# Reshaping a minibinder for an RTX toxin-activating lysine-acyltransferase

A tryptophan closes the chain of this target, an RTX toxin-activating lysine-acyltransferase from Hyphomicrobiales. Its large aromatic ring ends a strand against which a 72-residue minibinder was modelled. All structures and changes in binding described here were predicted by computation, and none was measured.

Target sequence: MQNTDQVHSGGHGNVQPSKDAGQARINAIGHAVWLMSRSPLHKHLMITDIEWLVTPPIMLGQFHLWERAGNPFGFASWALLGEEAEDRIVTKGIRRLMPTDWKSGDQLWLIDFICPFGGQEGLIEELKTQVLSARRFKMLQAAPGGRKAVVEW

Starting binder: RRTRIDETDDGILLTISDEEGNRLLRVYYSLYDDDDDDDDDDDALARRRGRAFIRDVLRYYNSGRTFFFIVI

Modelled complex:
């Protein structure tokens, strides 16, 4: 709710916006990681994967977290890829994404979507129509034989 | 709705559009392998698997179910 350009940033309170923002980011990371732990697709990832997969989109605000009564139930993250980053992940896989790639161009890619409790059809529709404002986006889909398919919505 | 499946030497493309021609979904399955494949069995097998995958995607889409898993 609070804007960062507050006129009431006086010297009386010891409110430090960078510390409040840091808490909010850590909270969001915690919710995302908790959802990952509930996901058969994500629970085997390493702590080192947080640095390239989870932290960058949260710091950039390129994520959406679904909560119900304080309990997270969905998380989505997207990147704005430049040509080189796009080519690299299409040919070599999503794990070739680097922290600096997340806002490197203008190609909208859904990178991660964590929905361990079902209802993914509804969350994808909300993501498309409300969160991403009906922008077209791409994603990588697992396919047989270790191959990948590019899906565009 | 309109469904089109196009096969080329390089892959299989599924396109689903509304009656006005607006794209609703596009799925491209590449027959090109990853770098560390130990040579594919053959192109015919890979293409047969790709067709089955595309049929599964279409079946899920027609039933209103989500078919995608993001690979990390």
């Amino acid at each position: 709710m609070q804007n960062t350009d507050q006129v009431h940033s006086g010297g009386h309170g010891n409110v430090q916006p960078s510390k409040d923002a840091g808490q909010a980011r850590i909270n969001a990371i915690g919710h995302a990681v908790w959802l990952m732990s509930r996901s058969p697709l994500h629970k085997h990832l390493m702590i080192t994967d947080i640095e390239w997969l989870v932290t960058p989109p949260i710091m950039l605000g390129q994520f959406h977290l679904w909560e119900r009564a304080g309990n997270p139930f969905g998380f989505a993250s997207w990147a704005l890829l430049g040509e080189e980053a796009e080519d690299r992940i299409v040919t070599k896989g999503i794990r070739r994404l680097m922290p600096t790639d997340w806002k490197s161009g203008d190609q909208l890619w859904l990178i991660d979507f964590i929905c361990p409790f079902g209802g993914q059809e509804g969350l994808i529709e909300e993501l498309k129509t409300q969160v991403l404002s009906a922008r077209r986006f791409k994603m990588l889909q697992a396919a047989p034989g270790g191959r990948k398919a590019v899906v565009e919505w | 709705r309109r469904t089109r499946i196009d096969e080329t030497d390089d892959g299989i493309l599924l396109t689903i559009s509304d009656e006005e021609g607006n794209r609703l979904l596009r799925v491209y399955y590449s027959l090109y392998d990853d770098d560390d494949d130990d040579d594919d069995d053959d192109d015919a097998l890979a293409r047969r698997r790709g067709r089955a995958f595309i049929r599964d995607v279409l079946r899920y889409y027609n039933s209103g179910r989500t078919f995608f898993f993001i690979v990390i």

The binder's third strand paired with the target's Val150 and Glu152, while its greasy tail lay against Trp153, Phe113 and their neighbors. Each candidate was made from the current lead, initially this starting design, and compared with it. Mutated residues are always the binder's.

## 1. Positions 23, 26 and 30

Asparagine in place of Arg23, serine in place of Arg26 and asparagine in place of Ser30 brought a large predicted loss. Arg23 had formed a salt bridge with the target's Glu152, and Arg26 had paired with its backbone. The candidate could not be placed reliably, leaving the cause unclear.

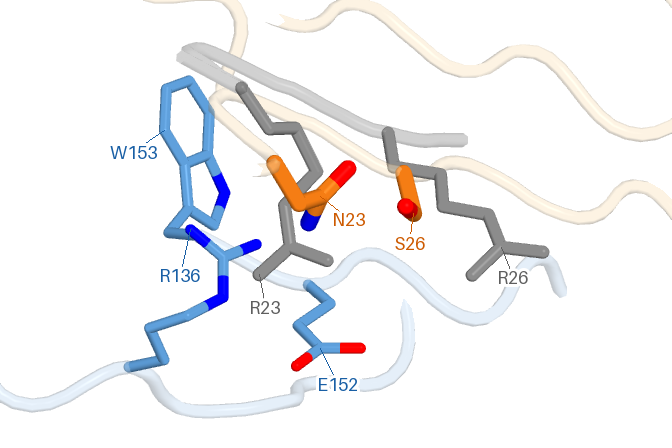
Asn23 and Ser26 near the target's Arg136, Glu152 and Trp153, with old side chains gray, new ones orange and target residues blue. In every panel, a dashed line is a polar contact in that particular model; the discussion ignores those that don't recur across predictions.

## 2. Positions 27, 28 and 65

With tyrosine in place of Val27, phenylalanine in place of Tyr28 and histidine in place of Arg65, predicted binding was far weaker. No dependable complex emerged. Val27 had rested against the target's Val151, where a ring may have been too bulky.

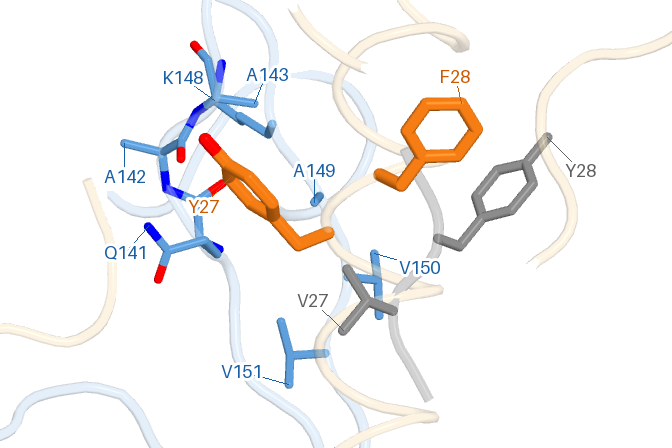
Tyr27 and Phe28, overlaid on the earlier pose, near the target's Ala149, Val150 and Val151.

## 3. Positions 70 and 71

Glutamine in place of Ile70 and alanine in place of Val71 made a better predicted binder, which became the current lead. Ile70 had packed against the target's Leu110, Ile111 and Asp112. Gln70 instead lay against Phe113 and hydrogen-bonded to its backbone, something a hydrocarbon side chain cannot do. That bond may have outweighed Ala71's lighter contact with the target's Ala142.

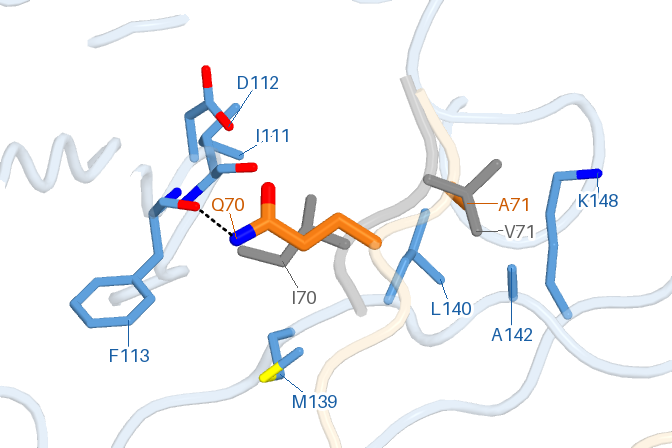
Gln70 and Ala71 beside the target's Asp112, Phe113 and Ala142.

## 4. Positions 28, 53 and 69

Computed binding went down sharply with proline in place of Tyr28, alanine in place of Phe53 and isoleucine in place of Phe69. The pose was uncertain. Proline lacks the amide hydrogen used in strand pairing, and alanine could hardly cover the target's Ala143, Pro144 and Ala149 as Phe53 had, so either may have hurt.

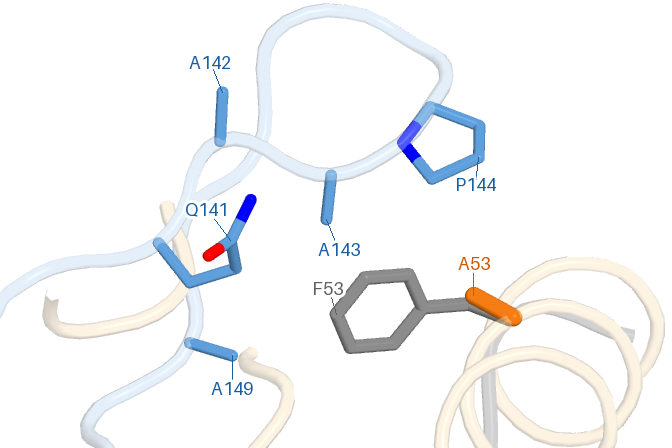
Ala53, overlaid on the earlier pose, near the target's Ala143, Pro144 and Ala149.

## 5. Positions 53 and 69

Tyrosine in place of Phe53, with asparagine in place of Phe69, gave a predicted gain and the next lead. Tyr53, in the binder's helix, retained most of the ring's packing and hydrogen-bonded to the target's Gln141. Position 69 lost its backbone bond to Gln141 but kept one to Ala142, whose backbone the asparagine side chain also bonded. The binder's Ser30 now paired with the target's Lys148. Either mutation, or both, could account for the gain.

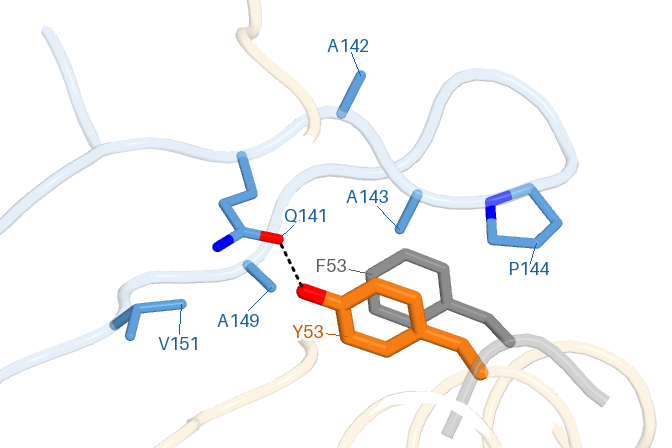
Tyr53 beside the target's Gln141, Ala143, Pro144 and Ala149.

## 6. Positions 23 and 34

Glutamate in place of Arg23 and glycine in place of Asp34 left predicted binding about the same, and the lead stood. Arg23 had been attracted to the target's Glu152 while close to the like-charged Arg136. Glutamate reversed those relationships, probably an even trade. Position 34 only grazed the target's Thr91 in either form.

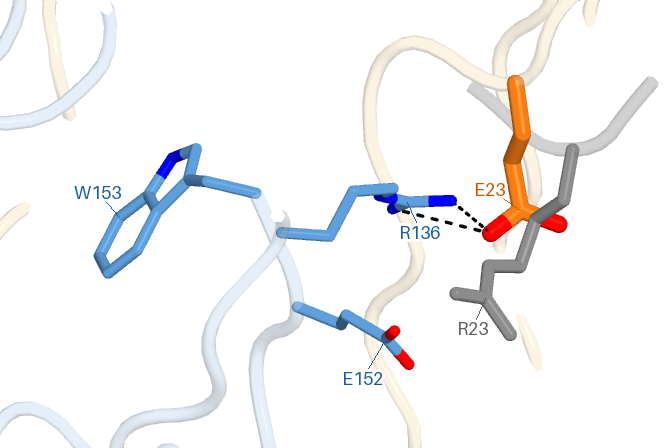
Glu23 near the target's Arg136 and Glu152.

## 7. Positions 23 and 29

Glutamine in place of Arg23 and arginine in place of Tyr29 were computed to be highly unfavorable. No trustworthy pose resulted. Tyr29 had packed against the target's Ala143 and Arg147, so arginine may have sacrificed ring packing while bringing positive charges together.

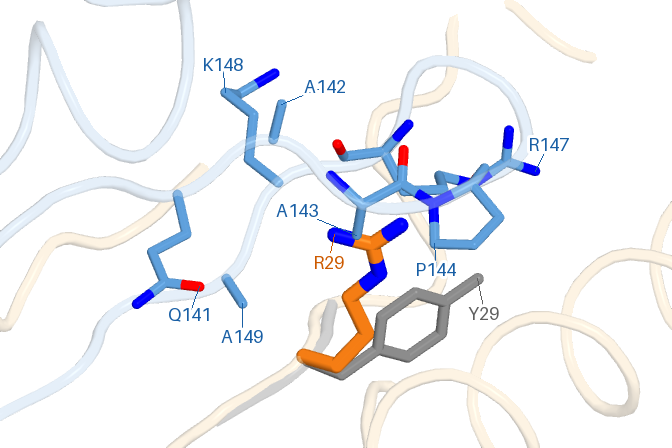
Arg29, overlaid on the earlier pose, near the target's Ala143 and Arg147.

## 8. Positions 23, 31 and 68

Predicted binding was stronger with leucine in place of Arg23, isoleucine in place of Leu31 and isoleucine in place of Phe68, and this candidate took the lead. Leu23 packed against the target's Arg136 and Glu152, giving up the salt bridge but also the repulsion, which may suit a spot flanked by opposite charges. Ile31 kept the backbone bond to the target's Arg147. Ile68 covered less than phenylalanine but still reached the target's Phe113, Ile124 and Trp153. The target's Gln141 lost its bond with Tyr53 and gained one from the backbone of Asn69. No mutation could be credited alone.

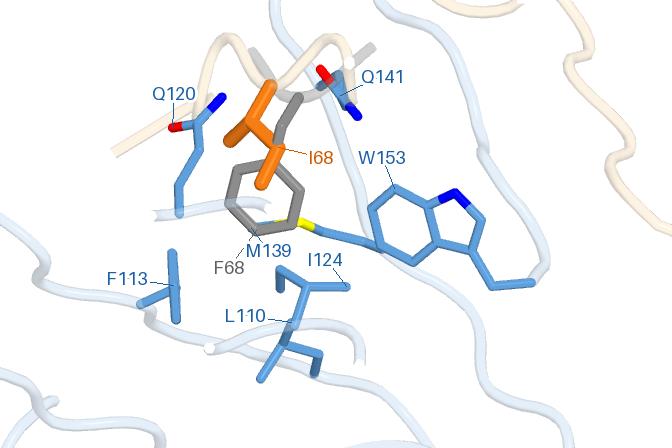
Ile68 among the target's Phe113, Ile124 and Trp153.

## 9. Positions 28, 29 and 30

Phenylalanine in place of both Tyr28 and Tyr29, plus aspartate in place of Ser30, made a much poorer predicted binder. All three positions kept their contacts, although the binder's Thr66 stopped packing against the target's Glu121, and Ile68 against Phe113. These distant changes hardly explained so large a drop.

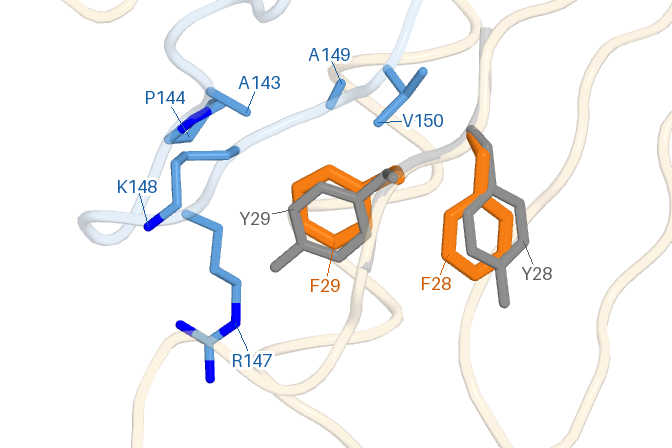
Phe28 and Phe29 beside the target's Ala143, Arg147 and Val150.

## 10. Positions 28 and 65

A predicted loss followed phenylalanine in place of Tyr28 and glutamate in place of Arg65. Pairing with the target's Val150 survived, and position 65 still only brushed Glu121. Repulsion between the glutamates was possible, but the contacts offered no clear cause.

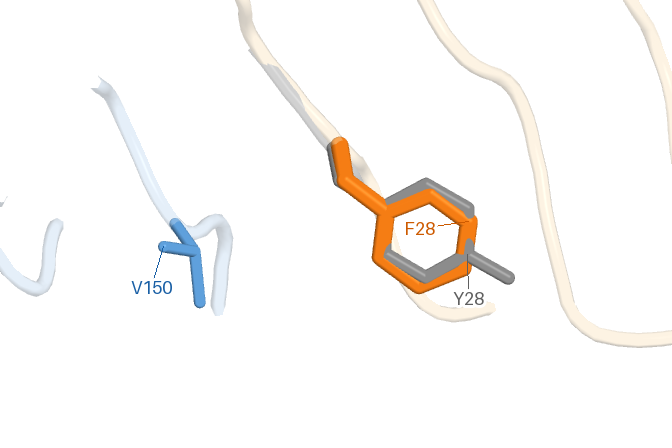
Phe28 beside the target's Val150.

## 11. Positions 30 and 65

Aspartate in place of Ser30 and glutamate in place of Arg65 sent computed binding far down. Position 30 no longer paired with the target's Lys148. The binder also lost Asp34's salt bridge to Lys92 and Arg49's packing on Pro144. Aspartate is a poor strand former and may have loosened this region despite the positive target residues nearby.

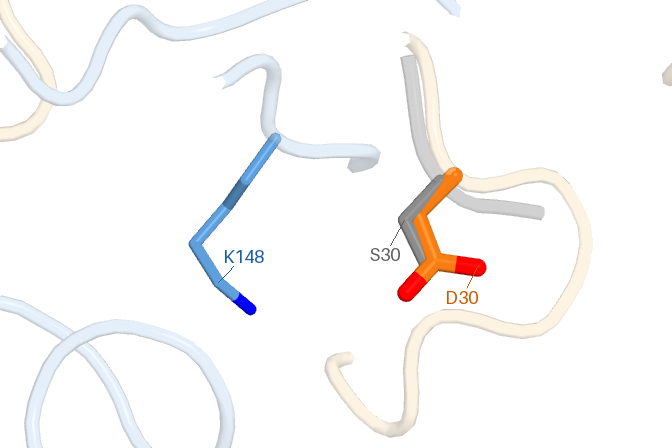
Asp30 near the target's Lys148.

## 12. Positions 31, 70 and 72

Glutamate in place of Ile31, phenylalanine in place of Gln70 and methionine in place of Ile72 weakened predicted binding. Glu31 kept the backbone bond to the target's Arg147. Phe70 still packed against the target's Phe113 but could not bond to its backbone, again suggesting that an amide helps here. Met72 traded the target's Leu45 and Ile94 for Leu41 and Asp112, and the salt bridge to Lys92 disappeared.

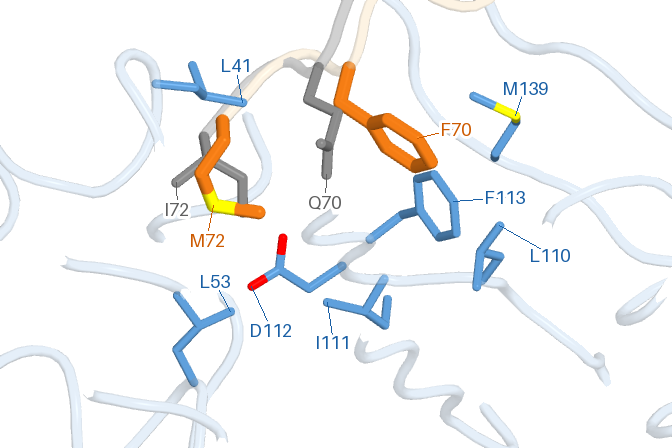
Phe70 and Met72 among the target's Leu41, Leu53, Asp112 and Phe113.

## 13. Positions 28 and 66

Phenylalanine in place of Tyr28 with asparagine in place of Thr66 was computed to be unfavorable. Strand pairing held. Asn66 gained a hydrogen bond to the target's Lys128 but lost threonine's backbone bond to Gln120 and its packing against Glu121 and Trp153. The binder's Ile68 also slipped from Phe113 and Ile124, so the new bond may have come at the expense of packing.

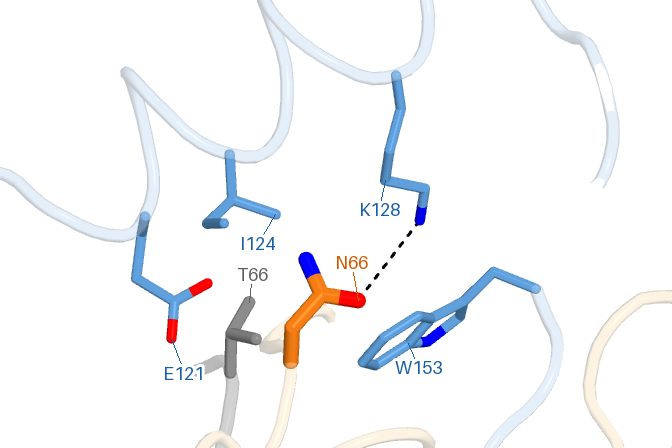
Asn66 near the target's Glu121, Lys128 and Trp153.

## 14. Positions 25 and 29

Methionine in place of Leu25 and proline in place of Tyr29 produced a steep predicted loss. The binder's placement became unreliable. Leu25 had packed against the target's Trp153, which methionine might also manage; proline, removing the aromatic ring and likely distorting the strand, was the stronger suspect.

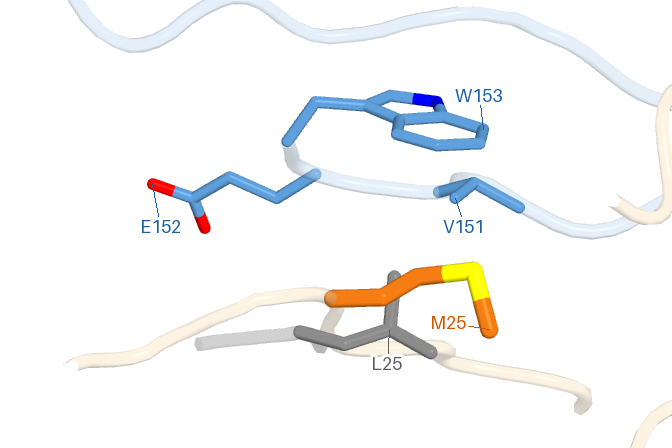
Met25 near the target's Val151, Glu152 and Trp153.

## 15. Positions 24 and 34

Computed binding was essentially unchanged by valine in place of Leu24 and glutamate in place of Asp34, so neither was kept. Position 24 remained at the fringe of the interface, and the longer acid preserved the salt bridge to the target's Lys92.

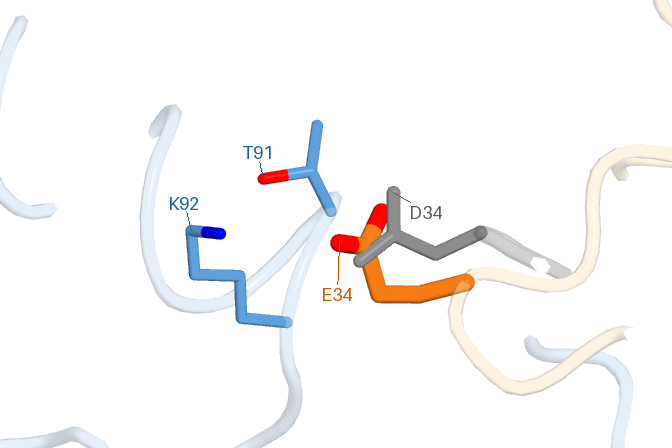
Glu34 beside the target's Thr91 and Lys92.

## 16. Positions 53 and 67

Lysine in place of Tyr53 and leucine in place of Phe67 yielded a far poorer predicted binder. The pose shifted: Lys53 left the target's Ala143, Pro144 and Ala149 for Leu41 and His44, while Leu67 lay against Pro40 and Leu41 without the former backbone bond to Gln141. The binder's Leu25 also left Trp153. The ring at position 53 may have helped anchor the original arrangement.

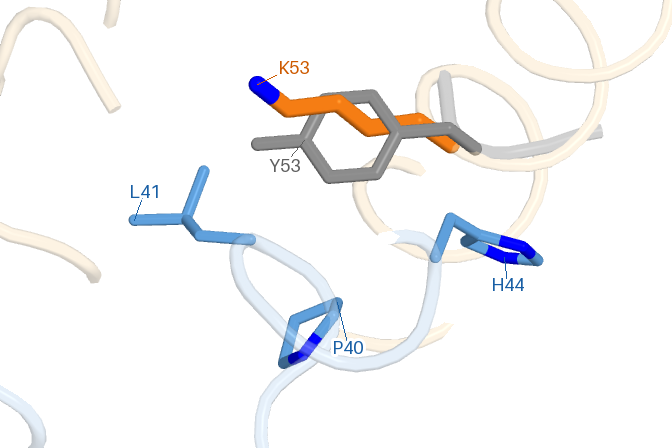
Lys53 near the target's Pro40, Leu41 and His44, with the old binder overlaid on the new pose.

## What the predictions favor

Candidate 8, carrying the mutations of candidates 3 and 5 along with its own, was best overall. Its interface was modelled confidently, and its predicted binding was far stronger than the starting design's.

Final binder: RRTRIDETDDGILLTISDEEGNLLLRVYYSIYDDDDDDDDDDDALARRRGRAYIRDVLRYYNSGRTFINQAI

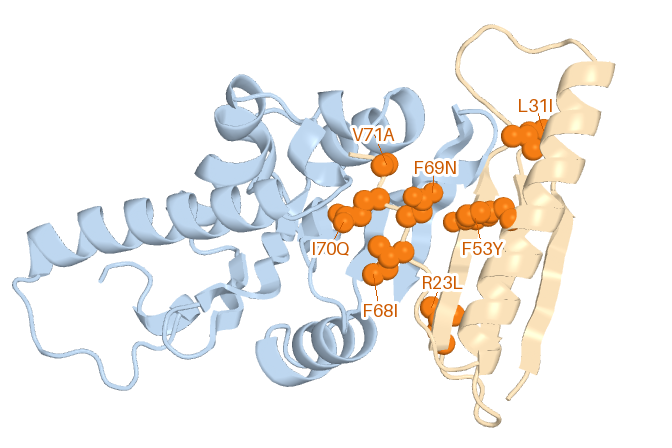
The final complex, with the target pale blue, the binder pale orange and side chains that differ from the start as orange spheres.

The predictions favored an intact binder strand, with positions 26, 28 and 30 pairing with the target's Glu152, Val150 and Lys148. They favored rings at 29 and 53 over the patch around the target's Ala143, aliphatic side chains at 25 and 68 against Trp153, and Thr66 beside them. In the tail, the favored design had amides at 69 and 70 bonding to the target backbone at Ala142 and Phe113, then a small Ala71 and a hydrophobic Ile72. Leucine suited the mixed charges around position 23, and either acid served at 34.

The predictions argued against proline in the strand, removing the ring at 29 or 53, and replacing Tyr28, Ser30 or Arg65. Every mutation came with others, however, so these preferences remain inferences.